User: The target is a BNR repeat-containing family member from Peptostreptococcaceae: MGFINEIRTVIRKSSGDILVFYINEKRLFLREFIKNEGWNNEKQIINNVVDNQFNIQIDDEDNIYGIANIENGKIVYIYTDENKDIKYKKLFDYNNEKYILINPHVIKKKSNVYIIYYIQDVRDTRIWAIFSHYFDGEKWSESSIDFIVSYPVVNPFFINFSSDNLNIFYFNKVNEVEEIYLSRFNSLNKFWTEPEQLTSTNNKKIYLNVLQDDMNFYHITWSEFVNENLVVKYMNGYLKDSFKSKSDVVSLSEKSNCSFPTLIKTGKTLWNVWTQMNKLYNCYSFDNGKTWSEVNLDNKSIDINFIRYKFRSNNIDDLKNFKLDTTFGTSYPKISFIGFENIRKDG

The starting design is a 91-residue minibinder: SLVEKIKKYIKENKFKRAMYYVFKKDFSEEEADEIVKSLEEQAEKLRADKKNSKLKKKFLLQIIDIKMSIYYKHGKKTEELEKLKKEVQKQ

Modelled complex:
Amino acid sequence: MGFINEIRTVIRKSSGDILVFYINEKRLFLREFIKNEGWNNEKQIINNVVDNQFNIQIDDEDNIYGIANIENGKIVYIYTDENKDIKYKKLFDYNNEKYILINPHVIKKKSNVYIIYYIQDVRDTRIWAIFSHYFDGEKWSESSIDFIVSYPVVNPFFINFSSDNLNIFYFNKVNEVEEIYLSRFNSLNKFWTEPEQLTSTNNKKIYLNVLQDDMNFYHITWSEFVNENLVVKYMNGYLKDSFKSKSDVVSLSEKSNCSFPTLIKTGKTLWNVWTQMNKLYNCYSFDNGKTWSEVNLDNKSIDINFIRYKFRSNNIDDLKNFKLDTTFGTSYPKISFIGFENIRKDG
Amino acid sequence: SLVEKIKKYIKENKFKRAMYYVFKKDFSEEEADEIVKSLEEQAEKLRADKKNSKLKKKFLLQIIDIKMSIYYKHGKKTEELEKLKKEVQKQ
Repeated sequence: MGFINEIRTVIRKSSGDILVFYINEKRLFLREFIKNEGWNNEKQIINNVVDNQFNIQIDDEDNIYGIANIENGKIVYIYTDENKDIKYKKLFDYNNEKYILINPHVIKKKSNVYIIYYIQDVRDTRIWAIFSHYFDGEKWSESSIDFIVSYPVVNPFFINFSSDNLNIFYFNKVNEVEEIYLSRFNSLNKFWTEPEQLTSTNNKKIYLNVLQDDMNFYHITWSEFVNENLVVKYMNGYLKDSFKSKSDVVSLSEKSNCSFPTLIKTGKTLWNVWTQMNKLYNCYSFDNGKTWSEVNLDNKSIDINFIRYKFRSNNIDDLKNFKLDTTFGTSYPKISFIGFENIRKDG
Repeated sequence: SLVEKIKKYIKENKFKRAMYYVFKKDFSEEEADEIVKSLEEQAEKLRADKKNSKLKKKFLLQIIDIKMSIYYKHGKKTEELEKLKKEVQKQ
């Protein structure tokens, strides 16, 4: 069973200092760029990380927090301590002889903590559960969000807040094909809503990517199999109590093996960037996805060794210029976004 | 008991909640047989109900998925359940 995730997370602090978290040989490393000092030597943070299973966040005070799955059925919490050192501590155990746990996420808002992950019983490899742990400031509660069919590849879910309600977007295979689903956490009754099916295109799908825009507007992209080729698809909609004002699903790319479609908004320009044959292609929209440019090859991608990575920032210039979760580019020794209009910020 | 709690959720058509406990807890073969019997009884009740065929289809599919999970965990063959699932999906 394959799982699609990035092995690198890049974080820019409010100061402009940069943290790069990455996995090498089951070890989580950190490398820092500090203004007027440059890059420091890498530091090992955690040993024995299972299958690149970590997620890192930054809070409003530039403190790091995160979660990782390590060997012997242990889930650890990553945090910035009082001395500004990054440490970890055990969060909980699970029986790793009976279960496989992947894609752990931790999200904090005010005094609330959310832990979400996929979990599979090794005796039933058809399905994955999406489990949720919720701390309301006083007590933990547990529930399931959904039980999904996801093989041969498991795609990451996407979580975000609309006001105080946490949302999750994910694939579930119904009638042998993936469709996109949404569930929302209601903090008043502590329930996840019945999953809402967002697509019904009846074709296999892979590479889900979701971008939250201002005003609870969501952009959604994926690759869809059409005659054994991957075509980049796009839709959008407004989220209130449910997903409303859904656009039609549109095709953005030719019938080529288009992989990892990734949504990025710069100012008012919405970009969809994807890979074909180790090059980046894009199209863009000036009207929030109502109309799209022709497909363009990003010439910068032809001879640059780029990767796809998660990006988080408290830096005011980044917050003004970008809305994104994931991007293509370089991360060491210089951070550069490619595949769209490059408003690069140097470390 | 936990089995009785699961049977109550089944009778109330709360299959996601029932599945949570079936997933998370281990059961003896006797306990698993009780849960499967409860699922089968509820499926018969749903089939006899002339209301809302779309919701009925959803519930029947959920029942089949729980039964398959129990069967997989106990090393039982699932081919007849897989066939039934495809038949329900076509309805």

Where do they meet?

Advisor: The site spans target strands and neighboring loops. Binder helix 2 lays M19, Y20 and F23 on a patch that includes target F131 and F147, while helix 4 meets the charged target stretch from D121 to R126. Below, residues numbered 98 or higher are the target's, and the rest are the binder's. All structures, and all gains or losses in binding, are computed rather than measured. Each step builds on the best design so far, called the reference.

User: What do A18V and Y72K do?

Advisor: They are predicted to boost binding, and both enter the reference. Position 18 in helix 2 has no lasting target contact either way. In helix 4, K72 lies against D124 and R126 as the tyrosine did, and binder D65 gains a salt bridge to R126. K24 loses a backbone hydrogen bond to Y99, and K73 its packing against D121. Lysine may suit the acidic D124, but neither substitution is tested alone.

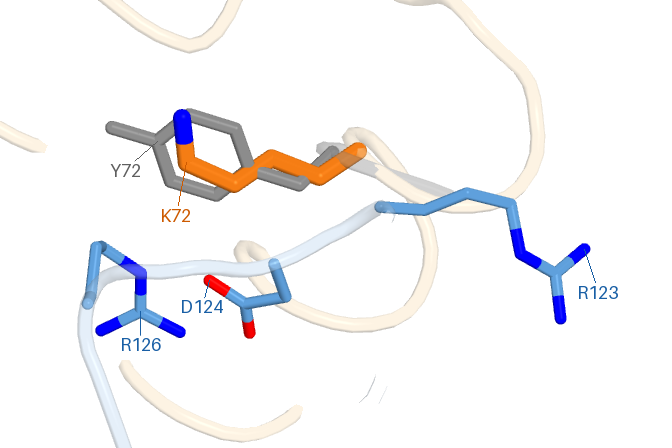
Y72K is shown with the old side chain gray, the new one orange, and target R123, D124 and R126 blue. Dashes in these pictures mark polar contacts in a single prediction; a bond that most other predictions lack is treated as absent in the text.

User: How about K58I with K73W?

Advisor: This variant is expected to be a much weaker binder, so the reference stays. In helix 4, I58 gives up the salt bridge to E194, and W73 rests against D121 and R123 without the lysine's bridge to D121. Binder D26 also loses its bridge to R123. Added packing apparently cannot replace these charge pairs.

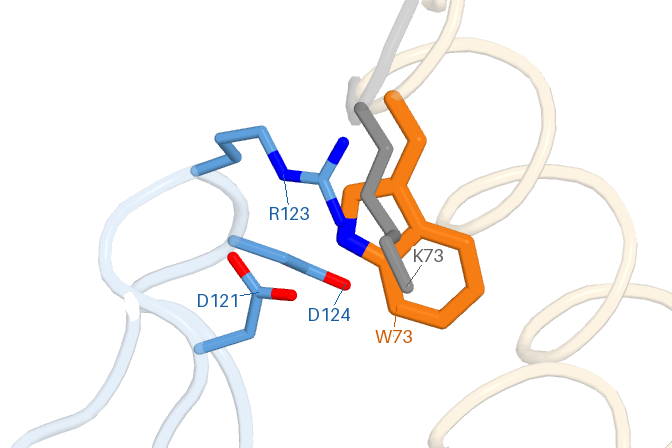
K73W is shown with target D121, R123 and D124.

User: And F23Y, K58Q and K73F together?

Advisor: They are predicted to diminish binding sharply and are dropped. Y23 stops packing against Y99, I119, Q120, A129 and F131, lying instead against D121, I127 and F147. Its hydroxyl may fit poorly in a largely nonpolar pocket. However, the salt bridges from binder positions 26, 58 and 73 vanish too.

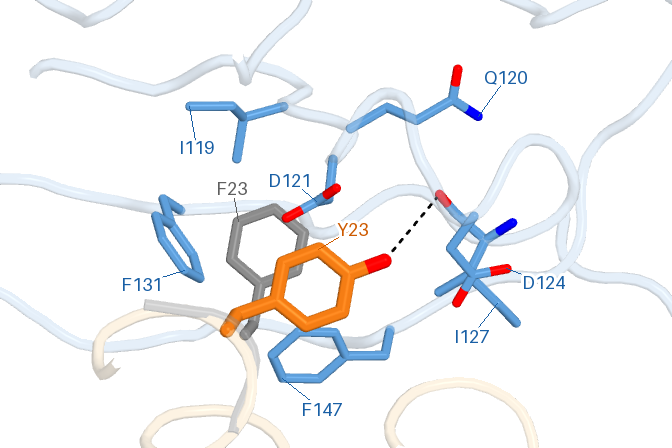
F23Y appears among target I119, D121, I127, F131 and F147.

User: What follows from E29K and K72Y?

Advisor: A weaker binder is expected, and neither is kept. Position 29 in helix 3 makes no stable target contact. The restored Y72 packs against D124 but not R126, and the bridge from D65 to R126 disappears. This supports lysine at 72, though E29K could also contribute.

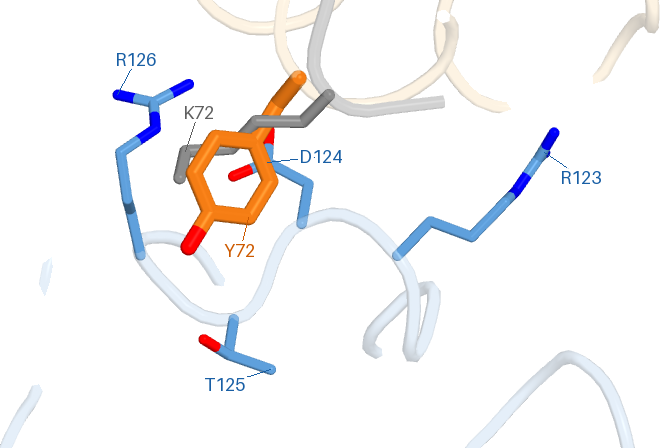
K72Y is drawn beside target R123, D124, T125 and R126.

User: What about K24L and K73R?

Advisor: The pair is predicted to diminish binding, leaving the reference unchanged. In helix 2, L24 trades a salt bridge with E142 for contact with F131. R73 keeps the bridge to D121 and remains near the like-charged R123. Losing the E142 pairing is a plausible cause, although this step does not isolate it.

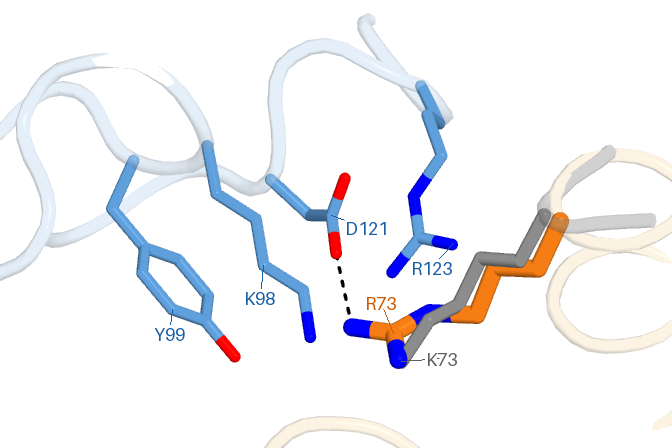
K73R is shown with target K98, Y99, D121 and R123.

User: Suppose the substitutions are Y20G, F23L and D65R?

Advisor: Predicted binding falls steeply, and they are discarded. The binder cannot be placed reliably, so its new contacts are unknown. The changes remove two rings that sat against F131 and put a positive charge where D65 paired with R126. Glycine may also destabilize helix 2.

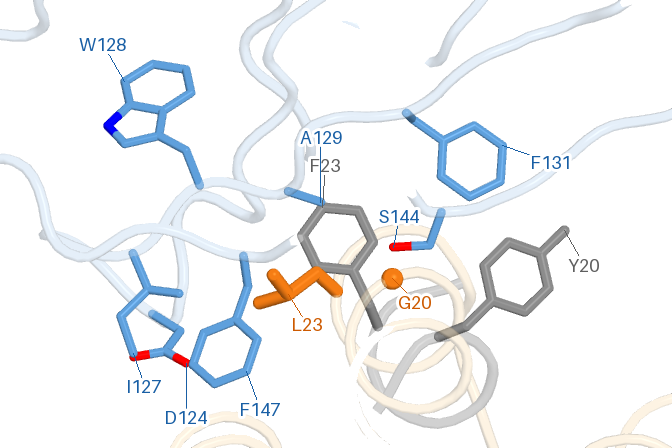
F23L and Y20G appear with target I127, A129, F131, S144 and F147.

User: How do K16T, Y20R and S69A fare?

Advisor: They are expected to give a far weaker binder and are not retained. T16 loses the hydrogen bond to the I145 backbone, and A69 the one to D124. R20 lies against S144 and F147, abandoning the tyrosine's packing with F131 and hydrogen bond to E142. Any of these losses could matter.

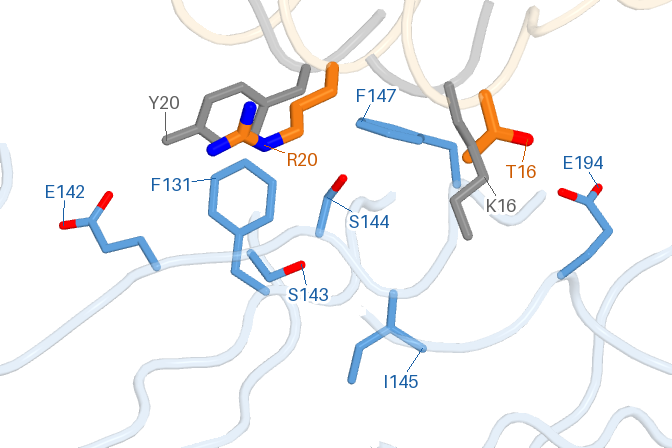
Y20R and K16T are drawn with target F131, E142, S144, I145 and F147.

User: What happens with K16E, R17H and K73E?

Advisor: The trio is predicted to diminish binding greatly, so the reference holds. No dependable arrangement emerges to explain it. Previously, K16 bonded to I145, R17 grazed F191 and K73 paired with D121. The new glutamates might be repelled by the site's acidic residues.

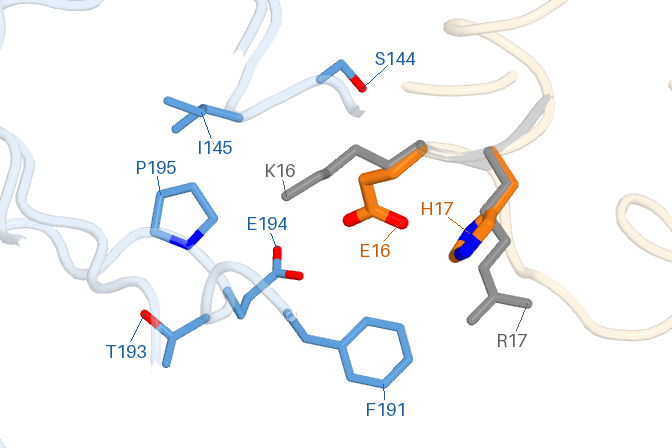
K16E and R17H are overlaid on the reference pose, with target I145, F191, E194 and P195.

User: And Y20D with K73E?

Advisor: A much weaker binder is expected, and both are set aside. D20 hydrogen-bonds to S144 but loses the tyrosine's contacts with F131, E142 and S143. E73 still touches R123, yet now faces D121 with a like charge. Lost ring packing and repulsion probably combine.

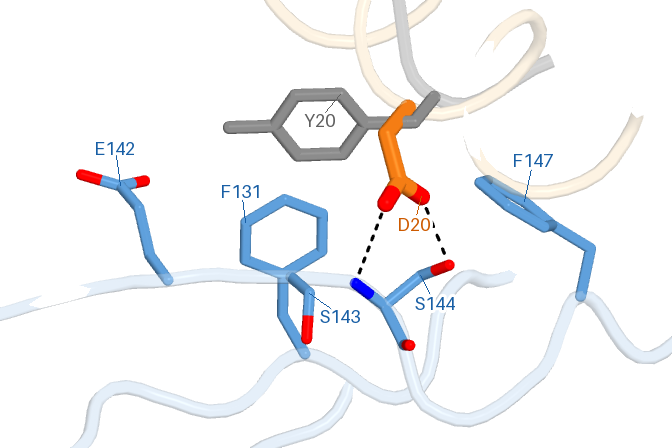
Y20D is shown among target F131, E142, S143, S144 and F147.

User: What do Y20A and K72P bring?

Advisor: They are predicted to diminish binding substantially and are not carried forward. A20 touches F147 in place of the tyrosine's partners, while P72 leaves D124 and R126 and only brushes R123. Proline may also distort helix 4. New contacts from M19 to I127 and K24 to F131 do not appear to compensate.

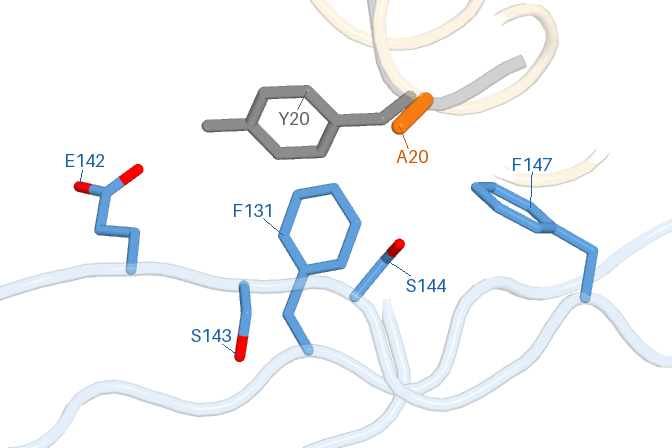
Y20A appears with target F131, E142, S143, S144 and F147.

User: What if F23Y comes with M68F?

Advisor: That design is expected to be a far weaker binder, and the reference stands. The binder shifts, with Y23 hydrogen-bonding to the D121 backbone and F68 in helix 4 losing the methionine's contact with R126. K16 and R17 gain hydrogen bonds, but salt bridges from K24, D26 and D65 break. Both Y23 variants fare poorly, suggesting a preference for phenylalanine, though each carries other changes.

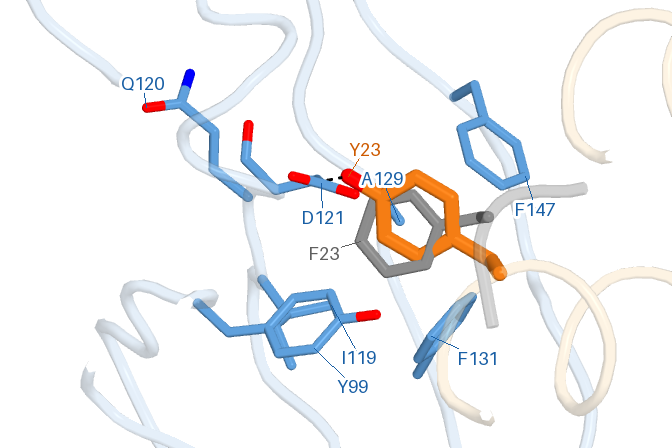
F23Y is drawn with target Y99, I119, D121, A129, F131 and F147.

User: How about M19I, M68R and K72W?

Advisor: A large loss of binding is predicted, so none is adopted. The binder's position is too uncertain to read contacts from. In the reference, M19 touches F147, while M68 and K72 both touch R126. Arginine at 68 might repel R126, and tryptophan might crowd that loop.

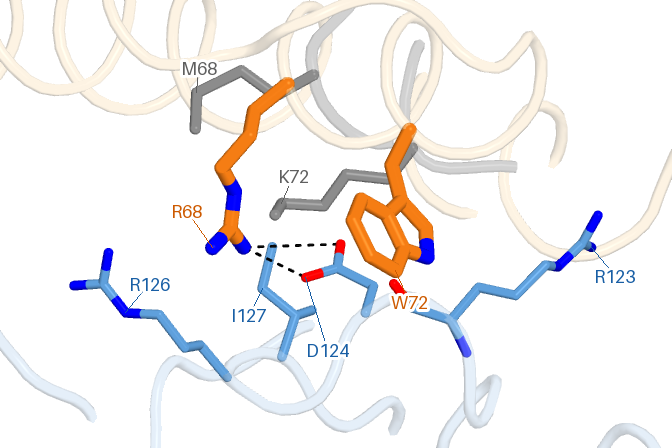
K72W and M68R are shown with target R123, D124, R126 and I127.

User: And K16L, M19W and H74N?

Advisor: These are predicted to boost binding, and all three join the reference. L16 exchanges the hydrogen bond to I145 for packing against P195. W19 keeps the contact with F147 and also reaches I127. Position 74 in helix 4 has no persistent target contact before or after. K24 adds contact with F131, while K73 loses its bridge to D121, so that bridge seems dispensable here. Broader nonpolar coverage may explain the gain, but no single substitution can claim it.

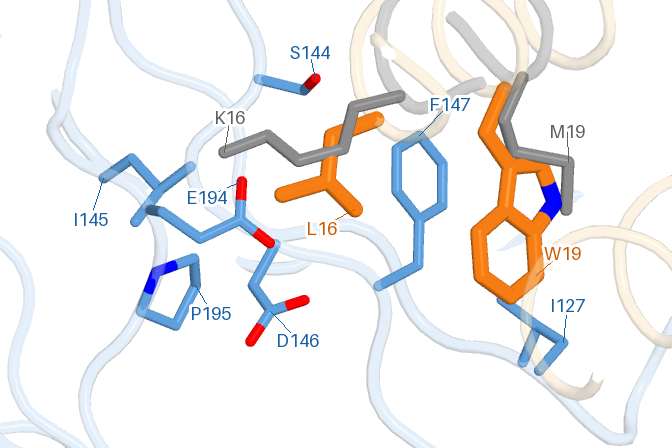
K16L and M19W appear with target I127, I145, F147 and P195.

User: What comes of L16F, R17F and K24I?

Advisor: The result is expected to be a weaker binder and is not kept. F16 extends from P195 to D146, F147 and E194, and F17 rests against F191 as the arginine did. I24 retains F131 but loses the salt bridge to E142. As with K24L, the missing charge pair may outweigh the packing.

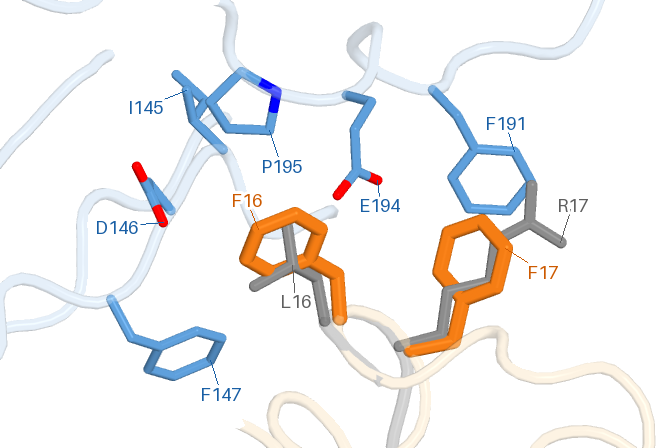
L16F and R17F are drawn with target D146, F147, F191, E194 and P195.

User: What about K58N and K73E?

Advisor: They are predicted to diminish binding severely, and the reference is unchanged. There is no trustworthy pose to interpret. Asparagine cannot reproduce the salt bridge from K58 to E194, and E73 might repel D121.

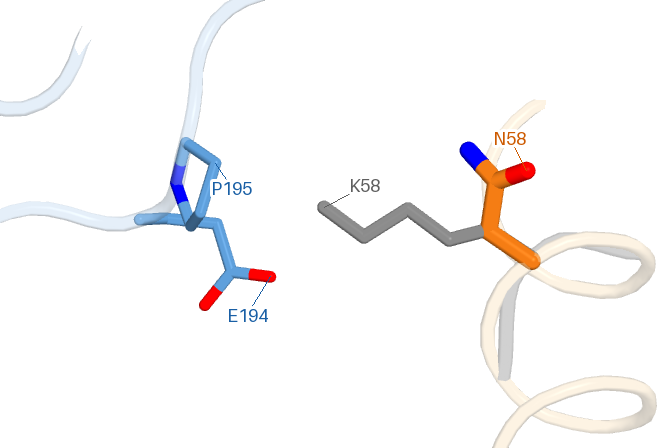
K58N is overlaid on the reference pose beside target E194 and P195.

User: Which design is best overall?

Advisor: The one carrying K16L, A18V, M19W, Y72K and H74N: SLVEKIKKYIKENKFLRVWYYVFKKDFSEEEADEIVKSLEEQAEKLRADKKNSKLKKKFLLQIIDIKMSIYKKNGKKTEELEKLKKEVQKQ

It is expected to be a much stronger binder than the start, and its interface is confidently predicted.

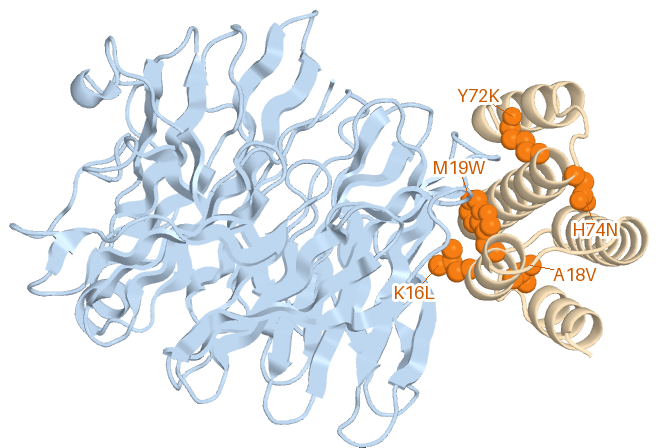
The final complex shows the target in pale blue and the binder in pale orange, with side chains that differ from the start as orange spheres.

User: So what does this target want from a binder?

Advisor: The predictions favor a nonpolar face on helix 2: F23 among target Y99, I119, A129, F131 and F147, W19 across I127 and F147, and L16 against P195. Y20 supplies both a ring for F131 and a hydrogen bond to E142. Around that face they favor complementary charges, pairing K24 with E142, D26 with K98 and R123, K58 with E194, and D65 with R126. Binder M68, S69, K72 and K73 line the target loop from R123 to R126.

Because substitutions come in groups, individual preferences are inferences. The predictions argue against removing the ring at 20, adding a hydroxyl at 23, neutralizing 24 or 58, placing aromatics or proline at 72, and making 73 acidic or aromatic.